# A minibinder against a DUF6751 family protein from Holdemania

Target sequence: MFPHTITVYRHQDDDSYSRTVIHGVYWYGSRSRTKSNKGVDQDAAVTVIIPFLDADVQPGDLIVKSEWKTVRSKAELEDVKEWITAESVSEHDVGSELDGITVKGS

Starting binder: SEEEEKRELIRQVNDVFNELRRRGLVSPAVQKLYDKFREKVRNGEADLDFLLFVLVRLMPVLAAAQ

In silico complex, binder last:
């Protein structure tokens, strides 16, 4: 159902990164891709579905598909298999337990 | 194309909802989500993010009936 865990990193004014672990989400897609015959990287898009509204995610956050360690820079994610930069965040508040958030990134 | 992906997701949401209805699994929450889906599709306001969200939220309801 929602089997995935993510770690959300947010750049702070002092150049550090805050770190928040969110359990029970759904990660759809993959940043890693098969080569494209046109060089267009359209298949790198990832969608994360969060089945509740009280998760704090915003555009620009770095998101790793797992519980991951504290990092001091974006470069520390170069060797991580599955991560994205959040590009859009959409809240879906229909007024029920089926509310949630969609995050898109690459 | 994006429009083809939207049409496919719309079909999948409708198929899942119809199966939930067949099995008597349409709770008030499921109905409310589906009504919002129908409203947004009708008004041209359903983007890929929303459509995928609806599908992902409805699928577990069907799976739990297994």
């Amino acid at each position: 159902m929602f089997p995935h865990t993510i770690t959300v990193y947010r750049h702070q004014d002092d150049d550090s990164y805050s770190r928040t672990v969110i359990h029970g989400v759904y990660w759809y897609g993959s940043r890693s891709r098969t080569k494209s015959n046109k060089g267009v990287d359209q298949d790198a898009a990832v969608t994360v579905i969060i089945p509740f509204l009280d998760a704090d995610v915003q555009p620009g956050d770095l998101i790793v598909k797992s519980e991951w360690k504290t990092v001091r820079s974006k470069a520390e994610l170069e060797d991580v298999k599955e991560w994205i930069t959040a590009e859009s965040v959409s809240e879906h508040d229909v007024g029920s337990e089926l509310d949630g958030i969609t995050v898109k990134g690459s | 194309s994006e429009e083809e992906e939207k049409r496919e997701l719309i079909r999948q949401v409708n198929d899942v909802f119809n199966e939930l209805r067949r099995r008597g699994l349409v709770s008030p929450a499921v109905q409310k989500l589906y009504d919002k889906f129908r409203e947004k599709v009708r008004n041209g306001e359903a983007d890929l993010d929303f459509l995928l969200f609806v599908l992902v939220r409805l699928m577990p309801v069907l799976a739990a009936a297994q």

All structures and effects described here are computed predictions, not measurements, and real binding may differ.

## The binder's third helix and its neighbours

The first trial alters the binder by Val56→Ile, at a third-helix position that rests on the target's Phe2, Tyr26 and Ile49. The predicted grip stays about as it was. Isoleucine meets the same residues, and binder Arg57 adds a hydrogen bond to the backbone of target Pro51. The patch seems to tolerate an extra carbon without rewarding it, so valine stays.

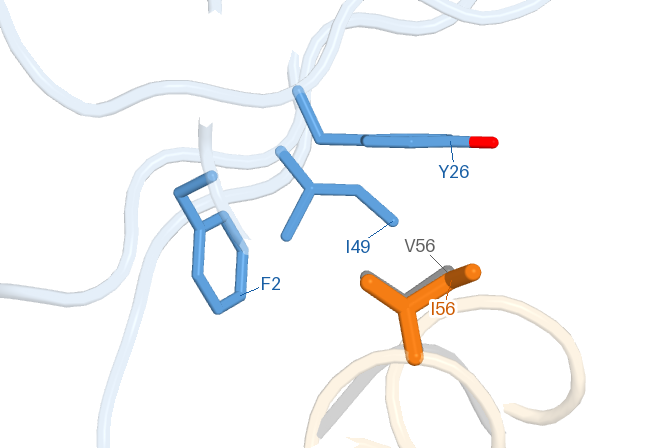
Val56→Ile beside target Phe2, Tyr26 and Ile49, with the old side chain gray, the new one orange and target residues blue. Only one of the repeated predictions is pictured each time, with dashes for its possible hydrogen bonds; the text follows the consensus of the predictions, so the two can differ.

Next comes Leu33→Thr/Asp49→His/Arg57→Leu. Leu33, on the second helix, touches target Val94 and Leu98. On the third, Asp49 forms a salt bridge with target Lys104, and Arg57 hydrogen-bonds to the backbone of target Glu97 and Leu98. The result is a large predicted loss relative to the starting design. No reliable pose emerges, perhaps because polar anchors and a hydrophobic contact disappear together.

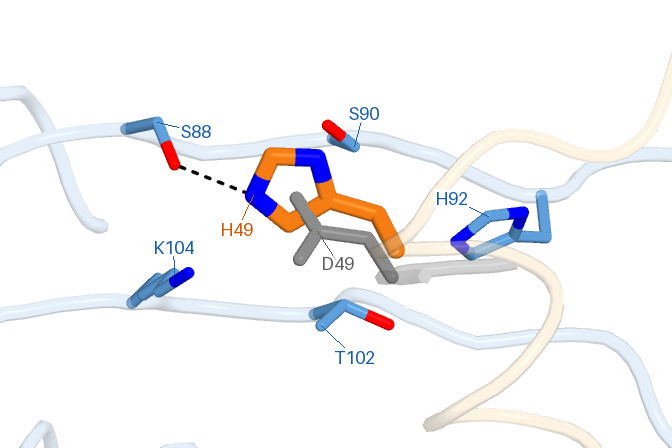
Asp49→His near target Ser90, His92, Thr102 and Lys104.

Pro60, further along the third helix, touches target Met1. Under Pro60→Ala, predicted binding is far better. Alanine keeps Met1 and also reaches target Phe2. Proline lacks the amide hydrogen that a helix normally uses, so removing it probably lets this stretch settle against the target's N-terminus. This becomes the best design so far.

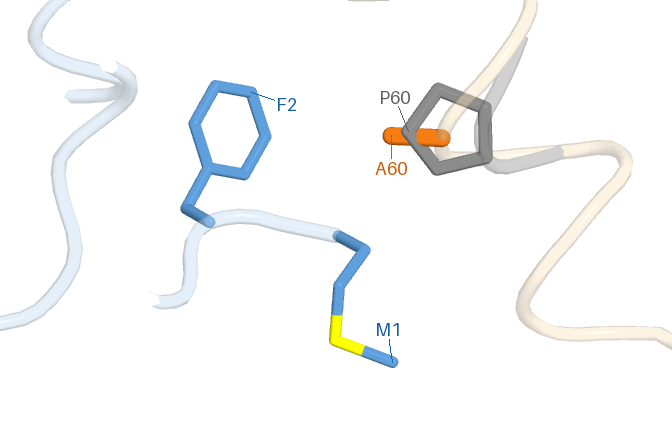
Pro60→Ala beside target Met1 and Phe2.

In Val30→Tyr/Lys32→Leu/Phe53→Tyr, the original Val30 only grazes target Leu98, Lys32 hydrogen-bonds to the backbone of target Val94 and Gly95, and Phe53 sits among target Ile49, His92, Asp99 and Gly100. With these substitutions, the modelled binder holds the target less firmly. Tyr30 lies against Leu98, and Tyr53 hydrogen-bonds to the target backbone from Leu98 to Gly100. But Leu32 loses touch, and binder Ala29 and Arg57 let go of target Glu97. The new bonds apparently do not repay those losses.

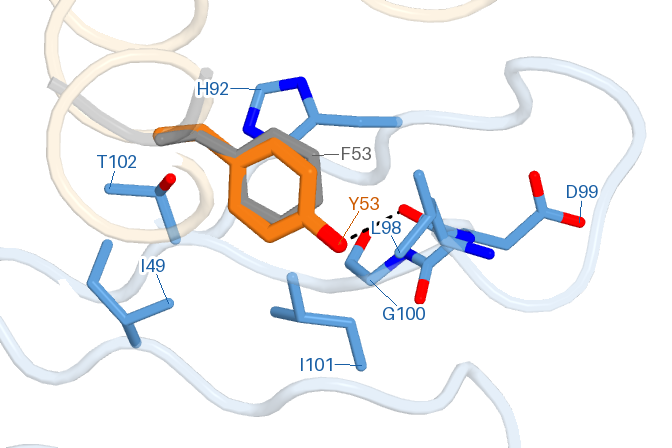
Phe53→Tyr among target Ile49, His92, Leu98, Asp99 and Gly100.

Ala29→Gln/Val56→Leu/Ala60→Tyr enlarges side chains facing the target's Glu97 and Leu98, its Phe2, Tyr26 and Ile49 patch, and its N-terminus, respectively. The prediction classes this variant as strongly affinity-reducing. It has no dependable pose. Crowding is plausible, though no single substitution can be blamed.

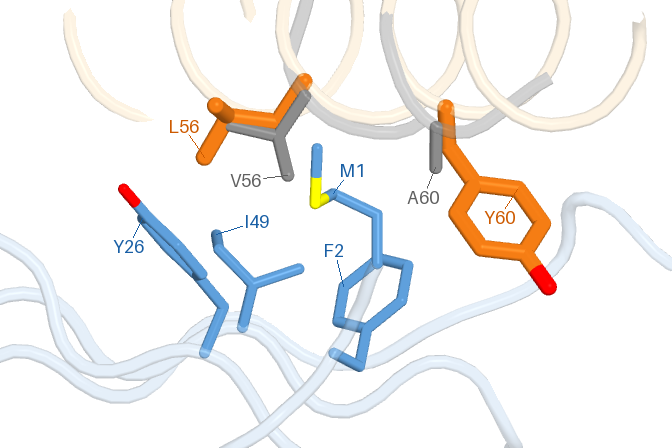
Val56→Leu and Ala60→Tyr near target Met1, Phe2, Tyr26 and Ile49.

## The margins and the target's loop around Gly95

Leu48→Val is tried at a third-helix position with no lasting target contact. Predicted binding holds about steady. Valine makes no contact either, which probably explains the indifference, and leucine is kept.

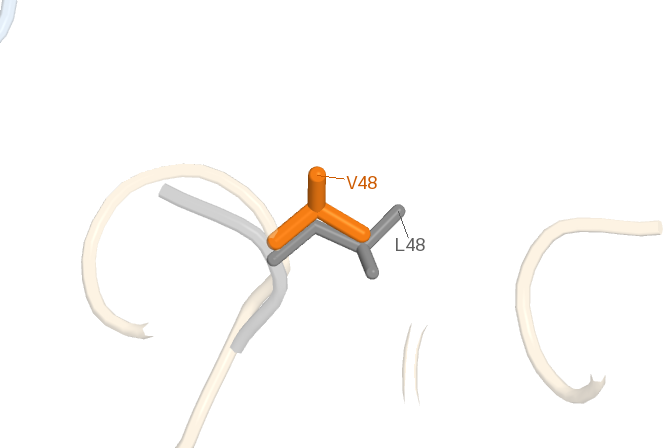
Leu48→Val, with no target residue close enough to draw.

The binder is next altered by Lys32→Ala, where the lysine lies along target Val94 and hydrogen-bonds to the backbone there and at Gly95. Its predicted grip loosens. Alanine makes no stable contact. Like leucine earlier, it cannot donate a side-chain hydrogen bond, which suggests that this loop favors a long, polar partner.

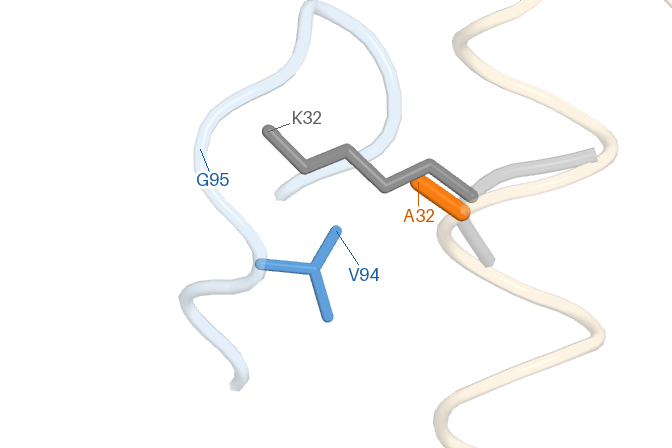
Lys32→Ala beside target Val94 and Gly95.

Arg42→Lys concerns a second-helix residue that does not engage the target. The computed result is near parity with the best design so far. Lysine keeps the charge and also stays clear of the interface, so little effect would be expected. Arginine remains.

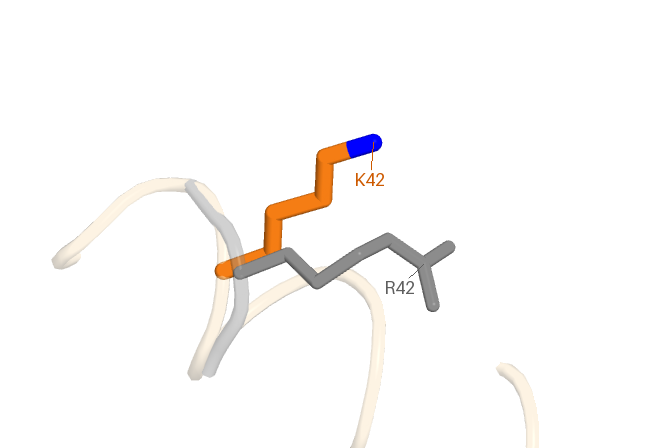
Arg42→Lys, with no target residue near enough to show.

## The third helix across the target's strands

Binder Phe50 leans on target His92. Under Phe50→Tyr, predicted binding is better. The ring still meets His92, while binder Asp49 gains a hydrogen bond to target Thr47 and binder Lys32 loses its bond to target Gly95. The hydroxyl has no evident partner, so the contacts do not clearly explain the gain. Tyr50 joins Ala60 in the best design so far.

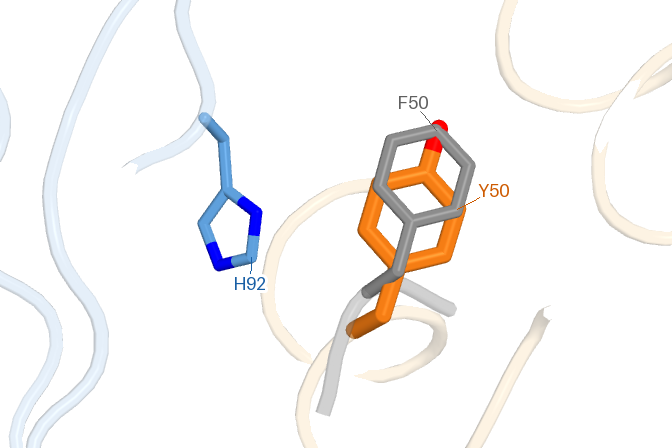
Phe50→Tyr against target His92.

Asp49→Phe/Leu52→Glu/Arg57→Glu follows. Asp49 now touches target Thr47 and Lys104, Leu52 covers target Tyr28, Thr47 and Ile49, and Arg57 still bonds to the backbone of target Glu97 and Leu98. With this set, the binder is predicted to hold the target far less firmly. No convincing pose is found. Putting one carboxylate on a largely nonpolar patch and another beside an acidic loop could hurt, as could losing the aspartate.

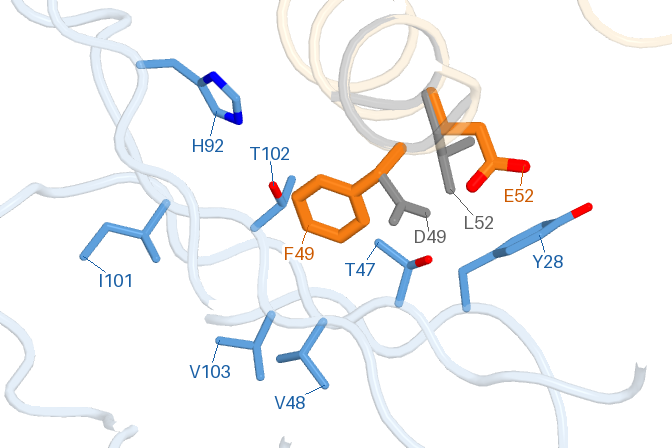
Asp49→Phe and Leu52→Glu near target Tyr28, Thr47, His92 and Thr102, with the variant overlaid on the earlier pose.

Asp49→Tyr changes only the residue that hydrogen-bonds to target Thr47 and lies against Lys104. It is classed as sharply reducing predicted affinity. Again the binder finds no trustworthy placement. A bulky, neutral ring probably cannot stand in for a short carboxylate beside hydroxyl groups and a lysine.

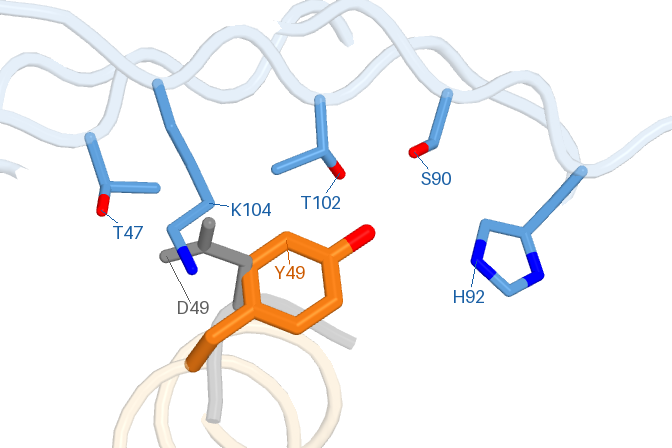
Asp49→Tyr near target Thr47, Ser90, Thr102 and Lys104.

## The target's loop from Val94 to Asp99

Arg57→Phe is tried where the arginine rests on target Pro51 and Leu98 and bonds to the backbone of Glu97 and Leu98. Modelled binding drops steeply. The pose becomes uncertain. Arginine's guanidinium suits exposed backbone carbonyls in an acidic loop, and phenylalanine, like the leucine and glutamate tried earlier, cannot donate those bonds. That is the likely cost.

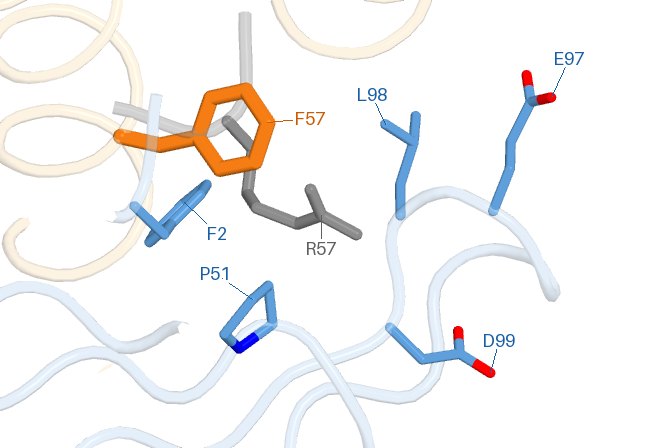
Arg57→Phe near target Pro51, Glu97, Leu98 and Asp99.

Leu33→Met alters a binder residue that sits against target Leu98. The predicted grip is loosened. Methionine keeps that contact, but binder Val61 loses Leu98 and binder Asp49 loses its bond to target Thr47. The longer, more flexible chain may seat the helices less well.

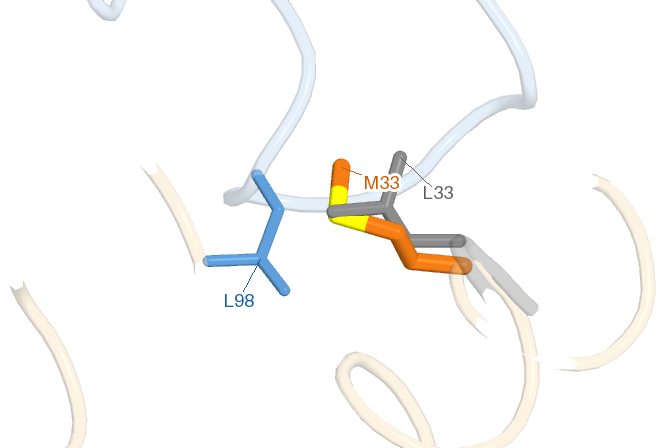
Leu33→Met against target Leu98.

Lys36→Trp is examined at a second-helix position touching target Val94. The result is a predicted loss relative to the best design so far. Tryptophan keeps Val94 and reaches target His92, yet binder Val61 again parts from target Leu98. The large ring may nudge the binder out of its preferred fit.

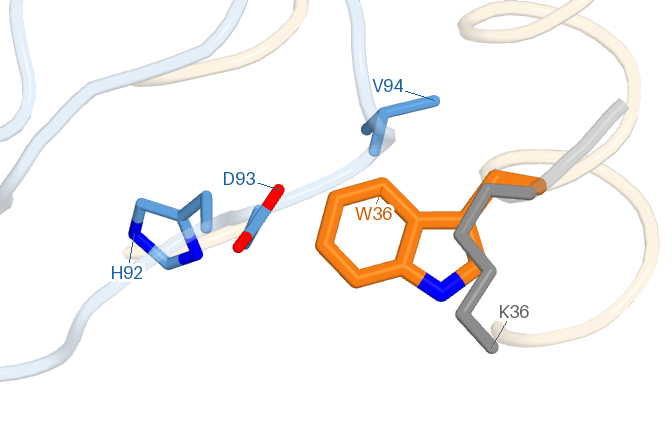
Lys36→Trp near target His92, Asp93 and Val94.

## The strand surface from Tyr28 to Lys104

In Pro28→Asp/Tyr50→Phe/Leu52→Phe, Pro28 on the second helix has no stable target contact, Tyr50 touches target His92, and Leu52 covers target Tyr28, Thr47 and Ile49. Under these substitutions, predicted binding is better. Asp28 stays off the target, and both phenylalanines keep their predecessors' partners. Binder Lys32 regains its bond to target Gly95, and binder Asp49 switches its hydrogen bond from target Thr47 to Ser90. This trial alone cannot divide the credit, and the whole set enters the best design so far.

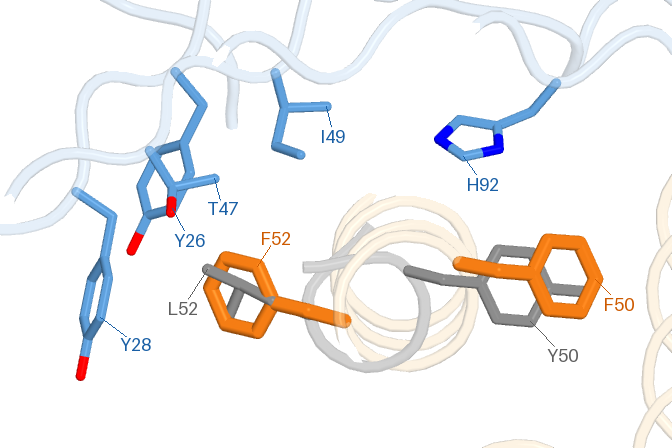
Leu52→Phe and Tyr50→Phe near target Tyr28, Thr47, Ile49 and His92.

Phe52→Leu reverses only the substitution over target Tyr28, Thr47 and Ile49. With it, the modelled binder holds the target much less firmly. Leucine keeps Tyr28 and Thr47 but now falls short of Ile49. The ring therefore matters in this background, probably because its broad face spans the patch more fully.

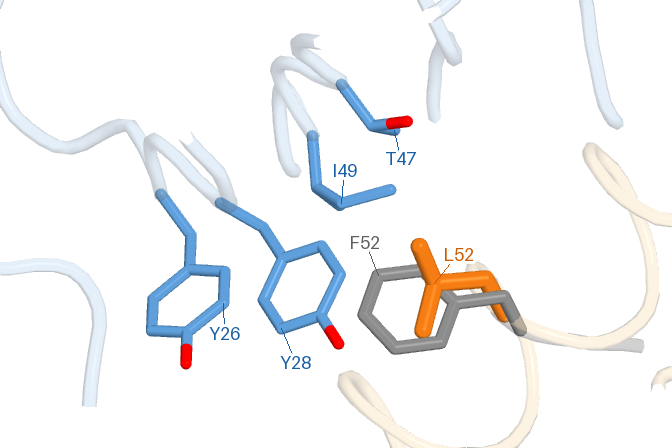
Phe52→Leu over target Tyr26, Tyr28, Thr47 and Ile49.

Asp49→His now appears alone, replacing a residue that hydrogen-bonds to target Ser90, touches Thr102 and forms a salt bridge with Lys104. The prediction classes it as strongly affinity-reducing. Histidine instead meets target Tyr28 and Val46 and bonds to Thr47, while binder Val30 and Lys36 lose target Leu98 and Val94. The binder appears to slip without its acidic anchor.

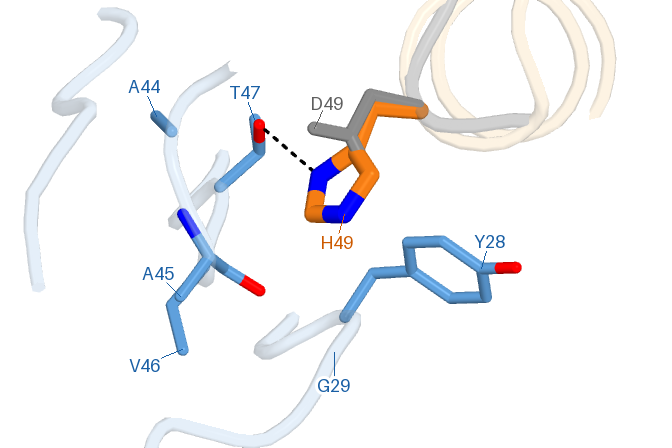
Asp49→His near target Tyr28, Val46 and Thr47, with the old binder overlaid on the new pose.

Phe52→Leu/Val56→Ile/Met59→Arg is tried next. Phe52 covers target Tyr28, Thr47 and Ile49, Val56 meets target Phe2, Tyr26 and Ile49, and Met59 touches target Met1. Predicted binding falls sharply. Leu52 again misses Ile49, Ile56 keeps valine's partners, and neither Arg59 nor Ala60 holds Met1. Phe52→Leu was very costly alone and could account for this, leaving arginine's share unclear.

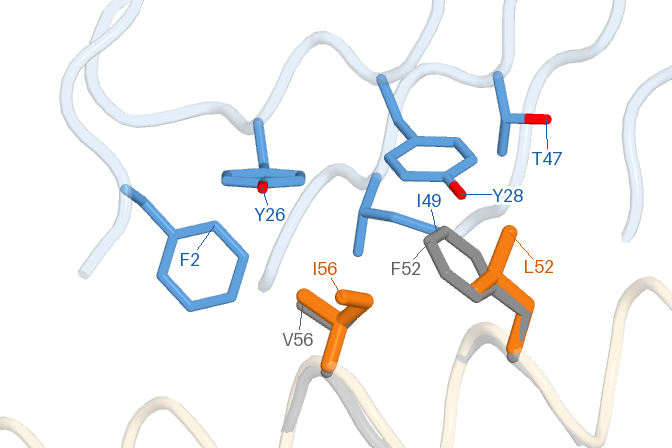
Val56→Ile and Phe52→Leu near target Phe2, Tyr26, Tyr28, Thr47 and Ile49.

Asp49→Leu alters the binder's link to target Ser90, Thr102 and Lys104. The predicted grip is greatly loosened. Leucine touches target Tyr28 instead, and binder Val30, Lys36 and Ala60 lose target Leu98, Val94 and Met1. Leucine is shaped much like aspartate, so the carboxylate itself is probably what keeps the binder in register.

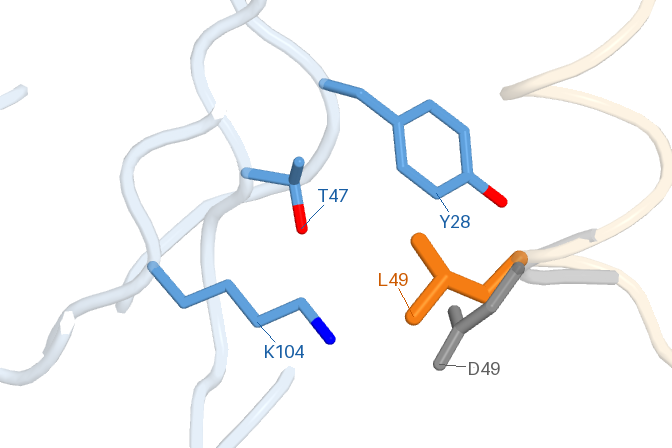
Asp49→Leu near target Tyr28, Thr47 and Lys104, with the old binder overlaid on the new pose.

## The whole interface

The best design overall carries Pro28→Asp/Leu52→Phe/Pro60→Ala, with position 50 back at its original phenylalanine. It is predicted to bind far better than the starting design, with a confidently modelled interface.

Final binder: SEEEEKRELIRQVNDVFNELRRRGLVSDAVQKLYDKFREKVRNGEADLDFLFFVLVRLMAVLAAAQ

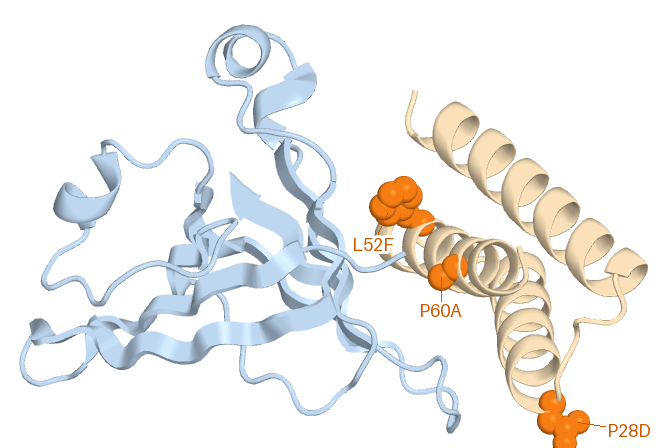
The final complex, with the target pale blue, the binder pale orange and side chains that differ from the start as orange spheres.

The predictions favor a third helix with a nonpolar face held by charged anchors. Binder position 49 wants aspartate, facing target Ser90 and Lys104, and position 57 wants arginine, bonding to the backbone of target Glu97 and Leu98. Every variant that replaces either fares far worse.

Between these anchors, the predictions favor phenylalanine at 52, over target Tyr28, Thr47 and Ile49. Phe53 and an aromatic ring at 50 cover target His92, though Phe53 is never varied alone. Valine or isoleucine suits 56, and alanine clearly beats proline at 60, beside target Met1 and Phe2.

On the second helix, the predictions favor Lys32 for the target backbone at Gly95, Leu33 against target Leu98, and Lys36 along target Val94. Conservative substitutions at 42 and 48 matter little. They argue against stripping the hydrogen-bonding side chains, shrinking the ring at 52, or putting methionine at 33 or tryptophan at 36.